Scientist: The target is the chemotaxis protein CheW from Gammaproteobacteria, possibly just one domain of it: MRTNGIVYRINNTLCATVTSEVSEVIQNAKAQSVPLTRPWLSGVIHVRGSIIPVTDFEAFINEQKGSAPEQVAPVPNDRSSNAIIIFNQDNWAYGIKISHILGLQNFEIDEIPDDVVLPNNLSDLREIVTGTATIYGEKAYLLSLPKLTNIRAFMQPHHF

The starting minibinder is: NKKKKKLKKKFEKLLKELEKKAKKIKREAKEKGEDEEEAIGFYMYFMGLYEAVKDYIEYLDSQ

Computed backbone of the complex, before any changes:
Amino acid sequence: MRTNGIVYRINNTLCATVTSEVSEVIQNAKAQSVPLTRPWLSGVIHVRGSIIPVTDFEAFINEQKGSAPEQVAPVPNDRSSNAIIIFNQDNWAYGIKISHILGLQNFEIDEIPDDVVLPNNLSDLREIVTGTATIYGEKAYLLSLPKLTNIRAFMQPHHF
Amino acid sequence: NKKKKKLKKKFEKLLKELEKKAKKIKREAKEKGEDEEEAIGFYMYFMGLYEAVKDYIEYLDSQ
């Protein structure tokens, strides 16, 4: 099945999220920090009179794996941009900060085998991986961002 | 002291915004008669942020 999605990288892993799950994309927004929260919570942004919490997605993934914060893969001369992808779950908006957004693409969705071995970056996120695709000649993983709210750690940004 | 007052004022505003969001979640779930388990997760998320900011303001007051 062909669809349109936002393509981005998580560390060195190519990912995409279908546009039907994206409320909007905000570029160059700076979150107001929330004290005494996990380092992967960038903070909150103000959108049309409401606050939206923003998660630094790479930092979240790295903390779940016990990796050092800011495992910045050297992606030299990448013209990707920082952006916050906004998604909704049960009428509540959440932001995901992505350092390497590559843009919109149309692609064919492939089914994901039950026994697939996921990249290390996604090994703790299996429940949000909904498929794969070939984008730019590279294997990409489809992530359903609303399903992040089913991950306990994601919903506990205030846990010390 | 001027820096501490500015920081505290900033977080007091954030505290009010977080409380408002959490109360809205709780109110809307109650009005709809929806499953408390789903609503409590979202409520606890924003109340957790609220408590973190509240604790930090109290820390600033104790300095």
């Amino acid at each position: 099945m062909r669809t349109n999605g936002i393509v981005y990288r998580i560390n060195n892993t190519l990912c995409a999220t279908v546009t039907s799950e994206v409320s909007e994309v905000i570029q160059n927004a700076k979150a107001q920090s929330v004290p005494l929260t996990r380092p992967w919570l960038s903070g909150v942004i103000h959108v049309r009179g409401s606050i939206i919490p923003v998660t630094d997605f790479e930092a979240f993934i790295n903390e779940q794996k016990g990796s050092a914060p800011e495992q910045v893969a050297p992606v030299p001369n990448d013209r990707s941009s920082n952006a916050i992808i906004i998604f909704n779950q049960d009428n509540w908006a959440y932001g995901i900060k992505i350092s390497h957004i590559l843009g919109l693409q149309n692609f064919e969705i492939d089914e994901i085998p039950d026994d697939v071995v996921l990249p290390n970056n996604l090994s703790d996120l299996r429940e949000i991986v909904t498929g794969t695709a070939t984008i730019y000649g590279e294997k990409a993983y489809l992530l359903s961002l609303p399903k992040l709210t089913n991950i306990r750690a994601f919903m506990q940004p205030h846990h010390f | 002291n001027k820096k501490k007052k500015k920081l505290k004022k900033k977080f007091e505003k954030l505290l009010k915004e977080l409380e408002k969001k959490a109360k809205k979640i709780k109110r809307e779930a109650k009005e709809k008669g929806e499953d408390e388990e789903e609503a409590i997760g979202f409520y606890m998320y924003f109340m957790g942020l609220y408590e973190a900011v509240k604790d930090y303001i109290e820390y600033l007051d104790s300095q």

All structures and binding outcomes here are computed predictions, not measurements.

In the first step the binder takes L to M at position 14, F to Y at position 42 and Y to P at position 45. What happens?

Colleague: The modelled interface deteriorates sharply. In the binder's first helix, M14 settles against the target's V34 and V44. In its second, Y42 gives up most of the phenylalanine's contacts, including target W92 and Y94, and P45 no longer reaches target P157. Proline also tends to disrupt helices, though the blame can't be divided. The starting design remains our reference, the best so far.

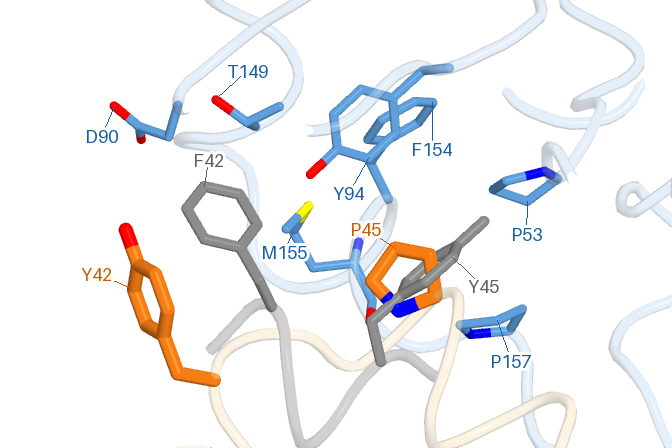
Y to P at position 45 and F to Y at position 42 near target P53, Y94 and M155, with old side chains gray, new ones orange and target residues blue. Dashes in these pictures mark polar contacts in a single prediction; a bond that most other predictions lack is treated as absent in the text.

Scientist: What about Y to W at position 45 alone?

Colleague: Again the modelled interface deteriorates badly. The tyrosine lies among the target's P53, Y94, M155 and P157, whereas with tryptophan the binder can't be placed reliably. The larger ring may not fit this mostly nonpolar site.

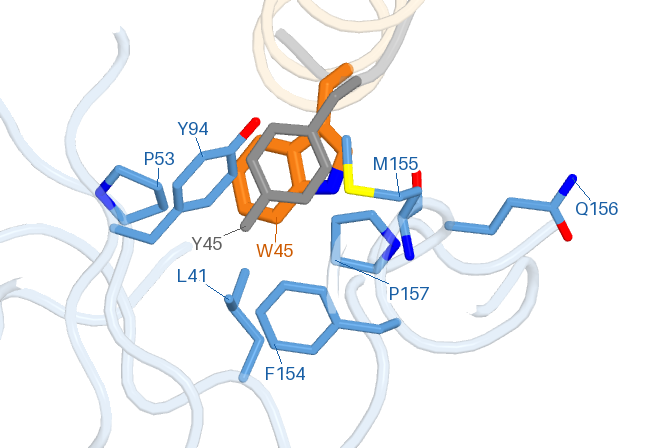
Y to W at position 45, with target P53, Y94, M155 and P157.

Scientist: And F to T at position 11?

Colleague: That brings a large deterioration in the modelled interface. The phenylalanine, in the first helix, rests on target P35, and threonine makes no lasting contact. Distant contacts with target W92 also fade, so the ring may help seat the whole helix.

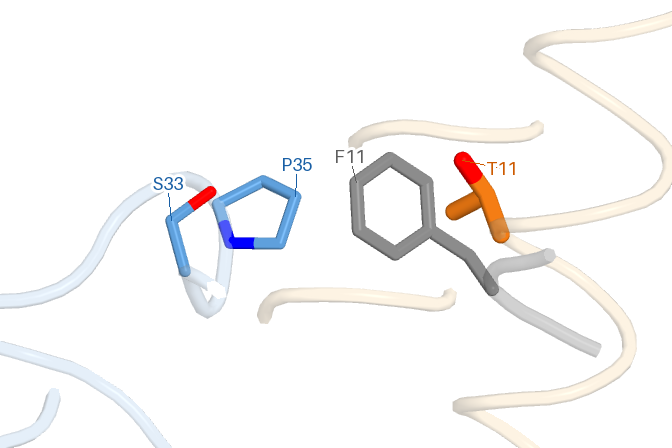
F to T at position 11, beside target S33 and P35.

Scientist: Next is L to I at position 49, in the second helix.

Colleague: The modelled interface deteriorates. Isoleucine keeps leucine's partners, target V34, L41 and P157, and adds P53, but binder K24 and E28 slip off target W92. Branching close to the backbone may shift how the helix sits. We keep leucine.

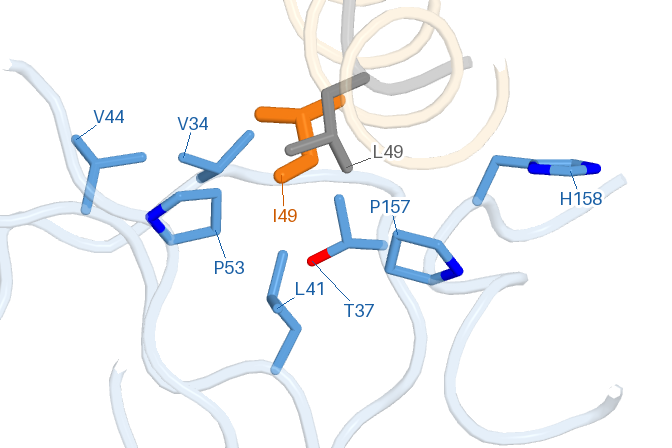
L to I at position 49, among target V34, L41, P53 and P157.

Scientist: How does K to E at position 21 fare?

Colleague: It improves the modelled interface, and this design becomes the reference. The lysine, in the first helix, hydrogen-bonds to target S50 and the backbone of I51. Glutamate simply leans on I51, while binder K24 takes over the bond to S50 and binder F46 gains contact with I51. The benefit may come from this rearrangement, perhaps with E21 steadying K24 a helical turn away.

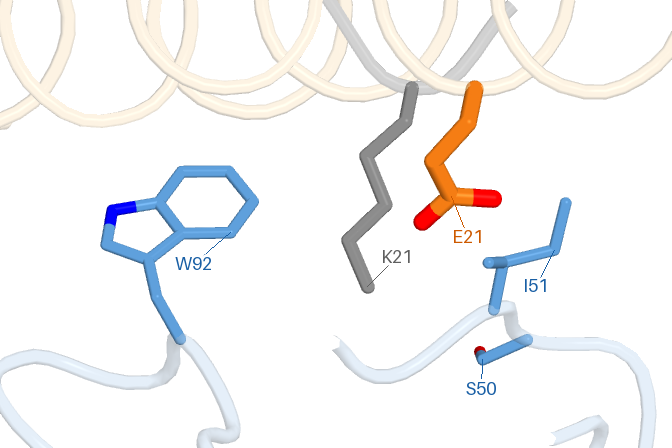
K to E at position 21, near target S50 and I51.

Scientist: Now take K to N at position 32, E to F at position 34 and F to R at position 46.

Colleague: Together they make the modelled interface deteriorate. Binder positions 32 and 34, where the first helix runs into the loop, lose their faint contact around target N91. R46 hydrogen-bonds to the backbone of target A93 and stays by P53, but leaves I51. A charge may sit poorly on that nonpolar patch, although no substitution is isolated here.

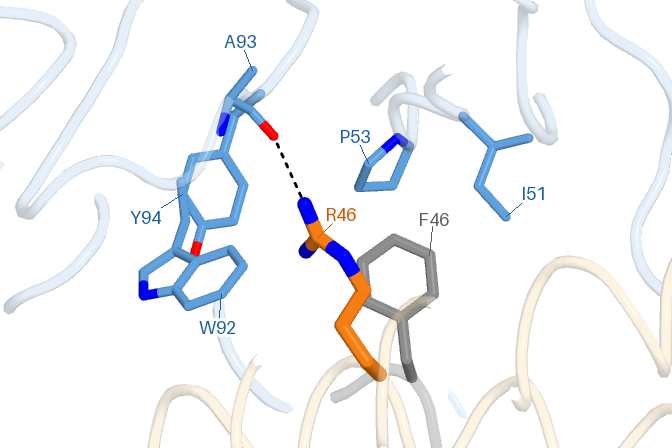
F to R at position 46, with target I51, P53 and A93.

Scientist: What of D to T at position 35, F to H at position 42 and M to Q at position 47?

Colleague: The modelled interface improves, and all three enter the reference. Binder positions 35 and 47 have no stable target contact before or after. H42 keeps the phenylalanine's contacts with target W92 and Y94, reaches Q89 and T149, and hydrogen-bonds to D90 and Y94. Binder E38 also no longer sits close to the like charge of target D90. A small polar ring plausibly suits this mixed aromatic and polar site, but the credit belongs to the group.

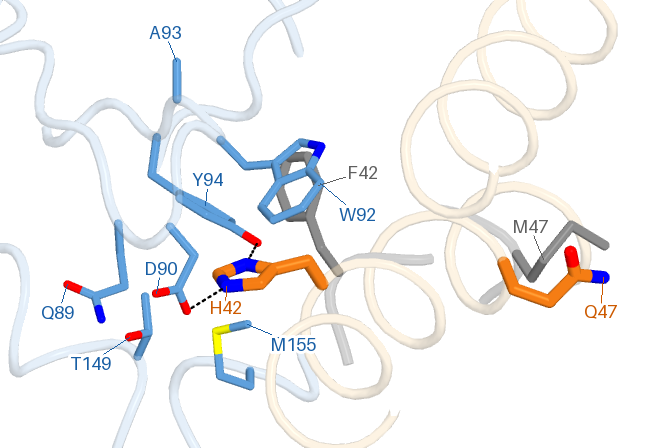
F to H at position 42 and M to Q at position 47, with target Q89, D90, W92 and Y94.

Scientist: Does A to S at position 52 matter?

Colleague: The modelled interface is essentially unchanged. Both side chains touch target L36 from the second helix, and serine adds a hydrogen bond to its backbone. That bond may only repay the cost of taking a hydroxyl out of water. Alanine stays.

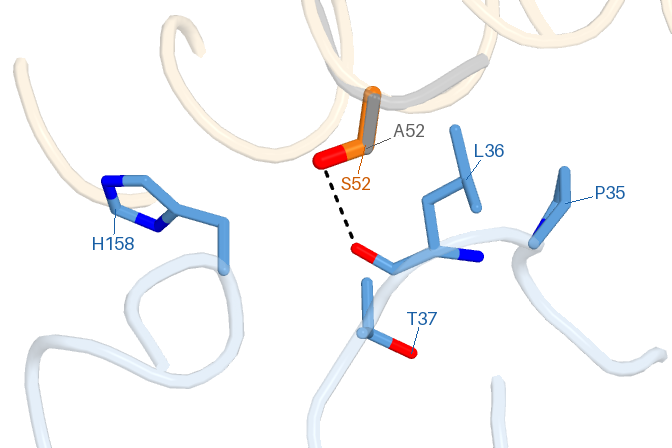
A to S at position 52, next to target L36.

Scientist: Suppose we take E to F at position 34 by itself.

Colleague: Then the modelled interface improves, giving a new reference. The glutamate in the binder's loop only grazes target D90, N91 and W92, whereas phenylalanine lies against them, and binder E28 gains hydrogen bonds to N91 and W92. Covering the tryptophan and removing a negative charge near D90 could both help. This substitution made no lasting contact in the earlier combination, so its value seems to depend on the surrounding residues.

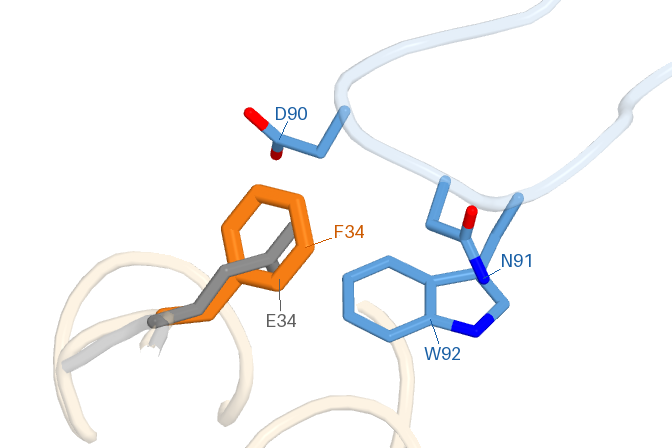
E to F at position 34, by target D90, N91 and W92.

Scientist: What follows from L to D at position 14?

Colleague: A steep deterioration of the modelled interface. Aspartate turns leucine's contact with target Q32 into a hydrogen bond, but further along the helix binder K24 and E28 lose their bonds to target S50 and N91. A charge near the target's nonpolar V34 and V44 is probably costly, and aspartate is a poor helix former.

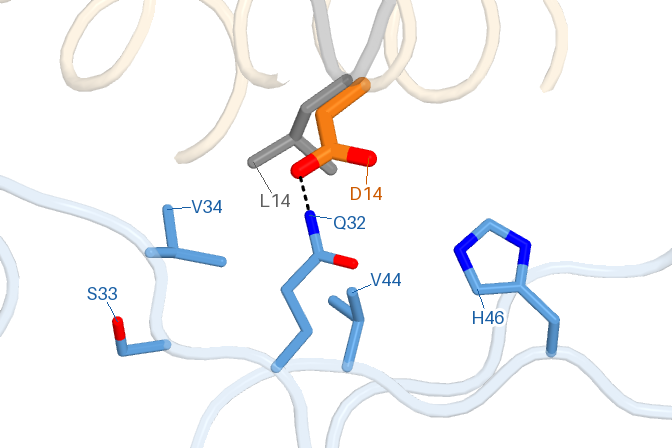
L to D at position 14, near target Q32, V34 and V44.

Scientist: Consider I to V at position 25, F to I at position 46 and A to S at position 52.

Colleague: The modelled interface holds about level, so the reference stands. Binder V25 still meets target W92, and S52 again bonds to the backbone of target L36. I46 only brushes target I51 and loses P53, and binder E28 loses its hydrogen bonds. New contacts from binder E21 to target S50 and the I51 backbone may compensate.

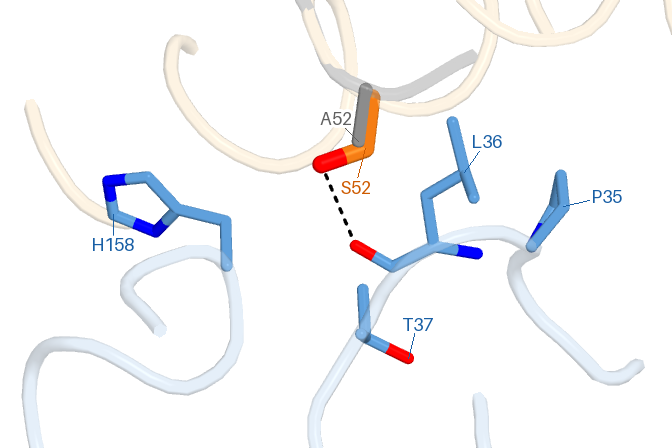
A to S at position 52, with target P35, L36 and T37.

Scientist: And I to V at position 25 and F to I at position 46, with F to Y at position 34?

Colleague: There is no real change in the modelled interface, and none is kept. Binder Y34 covers target D90, N91 and W92 as phenylalanine does, and V25 stays on W92. I46 has no persistent target contact, which suggests that the ring at binder position 46 is dispensable in this setting.

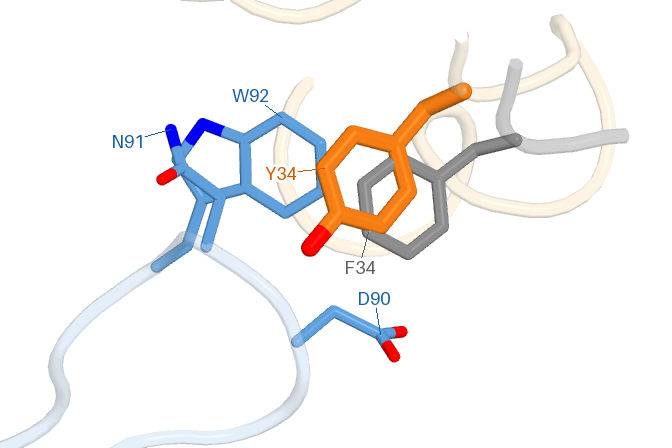
F to Y at position 34, alongside target D90, N91 and W92.

Scientist: What does A to S at position 52 do alone, now that the reference has F34?

Colleague: It leaves the modelled interface much as it is. Serine keeps alanine's contact with target L36 and forms the same backbone bond, again without a net gain.

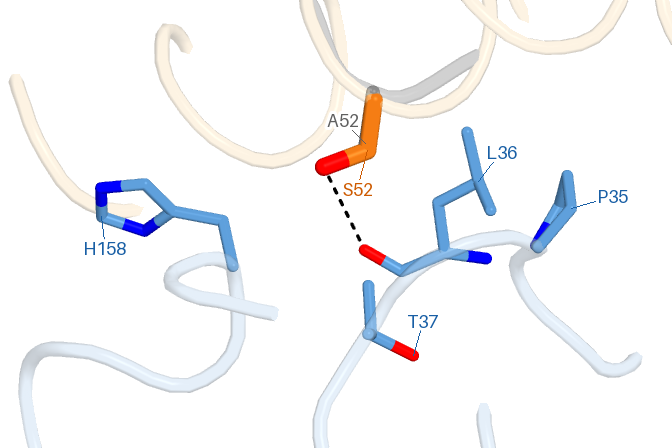
A to S at position 52, near target L36 and H158.

Scientist: How about E to A at position 17?

Colleague: The modelled interface hardly changes. Alanine, in the first helix, keeps contact with target I51 but gives up glutamate's hydrogen bond and contact with target H46. That bond apparently adds little, or alanine's preference for helices offsets the loss. The reference keeps E17.

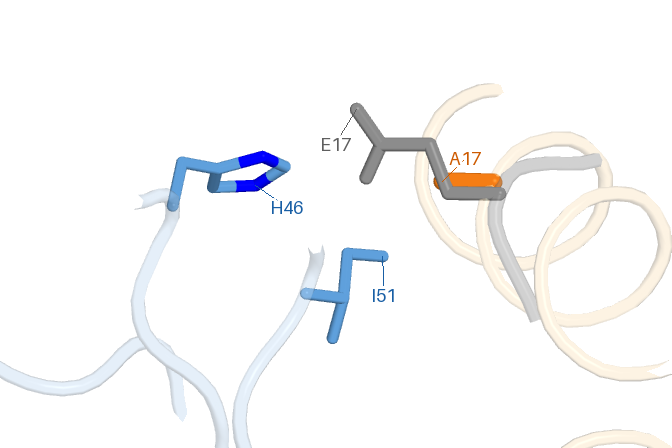
E to A at position 17, with target H46 and I51.

Scientist: And A to I at position 39?

Colleague: Neither improvement nor deterioration shows in the modelled interface. Both residues touch target W92 from the second helix, and binder H42 loses contact with target T149. The extra bulk finds no new partner, and alanine remains.

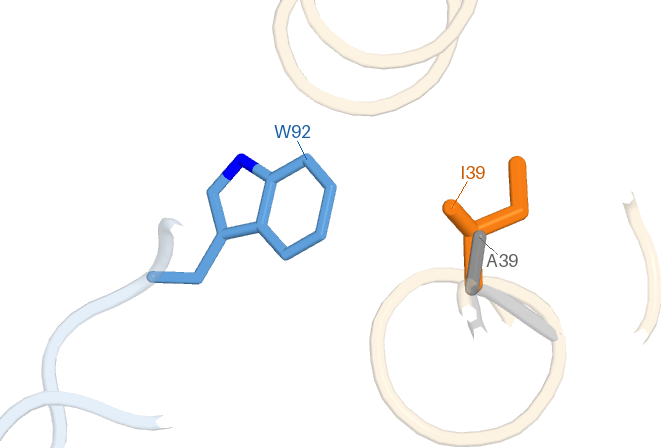
A to I at position 39, beside target W92.

Scientist: Next come L to Y at position 18, H to K at position 42 and F to W at position 46.

Colleague: The modelled interface deteriorates severely, and no trustworthy binding arrangement emerges. In the reference, binder L18 and F46 both meet target I51, so enlarging both may crowd it. Lysine also lacks the ring that binder H42 sets against target W92 and Y94. Any of these could be responsible.

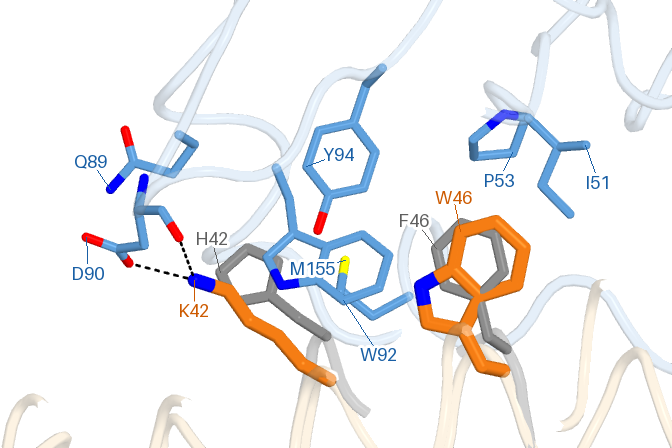
H to K at position 42 and F to W at position 46, with target I51, D90, W92 and Y94.

Scientist: What happens with E to S at position 28?

Colleague: The modelled interface deteriorates. From late in the first helix, glutamate hydrogen-bonds to target N91 and W92 and lies along the tryptophan. Serine seems too short to reach, and neighboring binder A29 also loses W92. E28 stays.

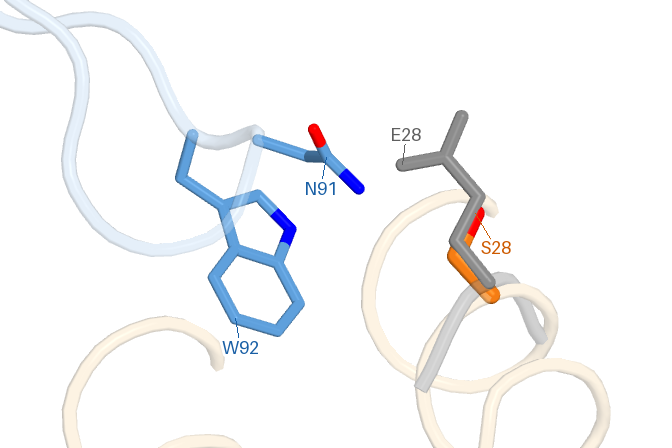
E to S at position 28, near target N91 and W92.

Scientist: And L to Y at position 14, E to F at position 28 and A to L at position 39?

Colleague: Here the modelled interface deteriorates a great deal. Binder Y14 extends beyond target Q32 to V44, H46 and I51, while F28 and L39 both reach target D90 as well as W92. However, F28 can't make glutamate's hydrogen bonds, and binder E21, K24 and A29 lose contacts. The added bulk may push the first helix out of place, though no single cause is established.

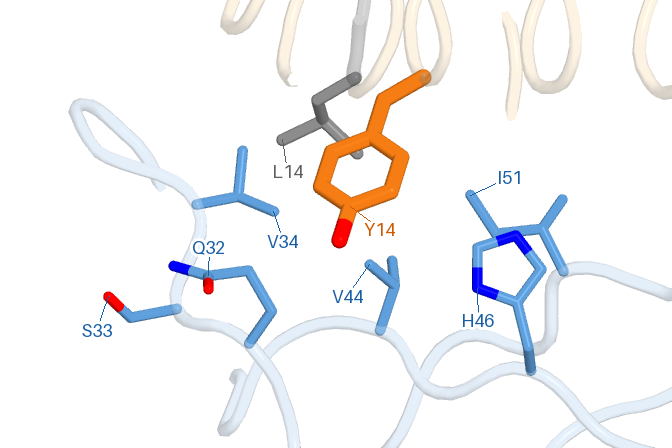
L to Y at position 14, among target Q32, V44, H46 and I51.

Scientist: Which design is best overall?

Colleague: The reference carrying K to E at position 21, E to F at position 34, D to T at position 35, F to H at position 42 and M to Q at position 47. Its modelled interface is confidently predicted and greatly improved over the start. Its sequence is: NKKKKKLKKKFEKLLKELEKEAKKIKREAKEKGFTEEEAIGHYMYFQGLYEAVKDYIEYLDSQ

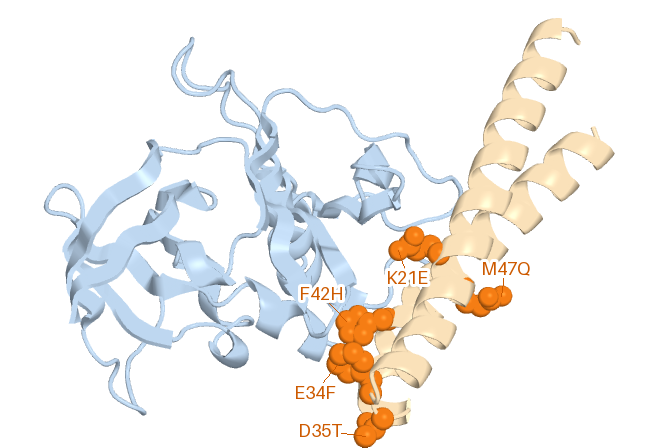
The whole final complex, with the target pale blue, the binder pale orange and side chains that differ from the start as orange spheres.

Scientist: So what does this target want from a binder?

Colleague: The predictions favor well-fitted hydrophobic side chains along one stretch: binder F11 on target P35, L14 near target Q32 and V34, Y45 among target P53, Y94, M155 and P157, and L49 against target V34 and L41. Around target D90, N91 and W92, they favor an aromatic ring at binder position 34, a long hydrogen-bonding glutamate at 28 and, within the combination tried, histidine at 42. Glutamate is preferred to lysine at binder position 21, while 17, 39 and 52 tolerate the substitutions tried.

They disfavor shrinking binder F11 or E28, putting aspartate at 14, tryptophan at 45 or isoleucine at 49, and adding several bulky residues at once. An extra contact or hydrogen bond is no guarantee of stronger predicted binding, especially when contacts elsewhere are lost.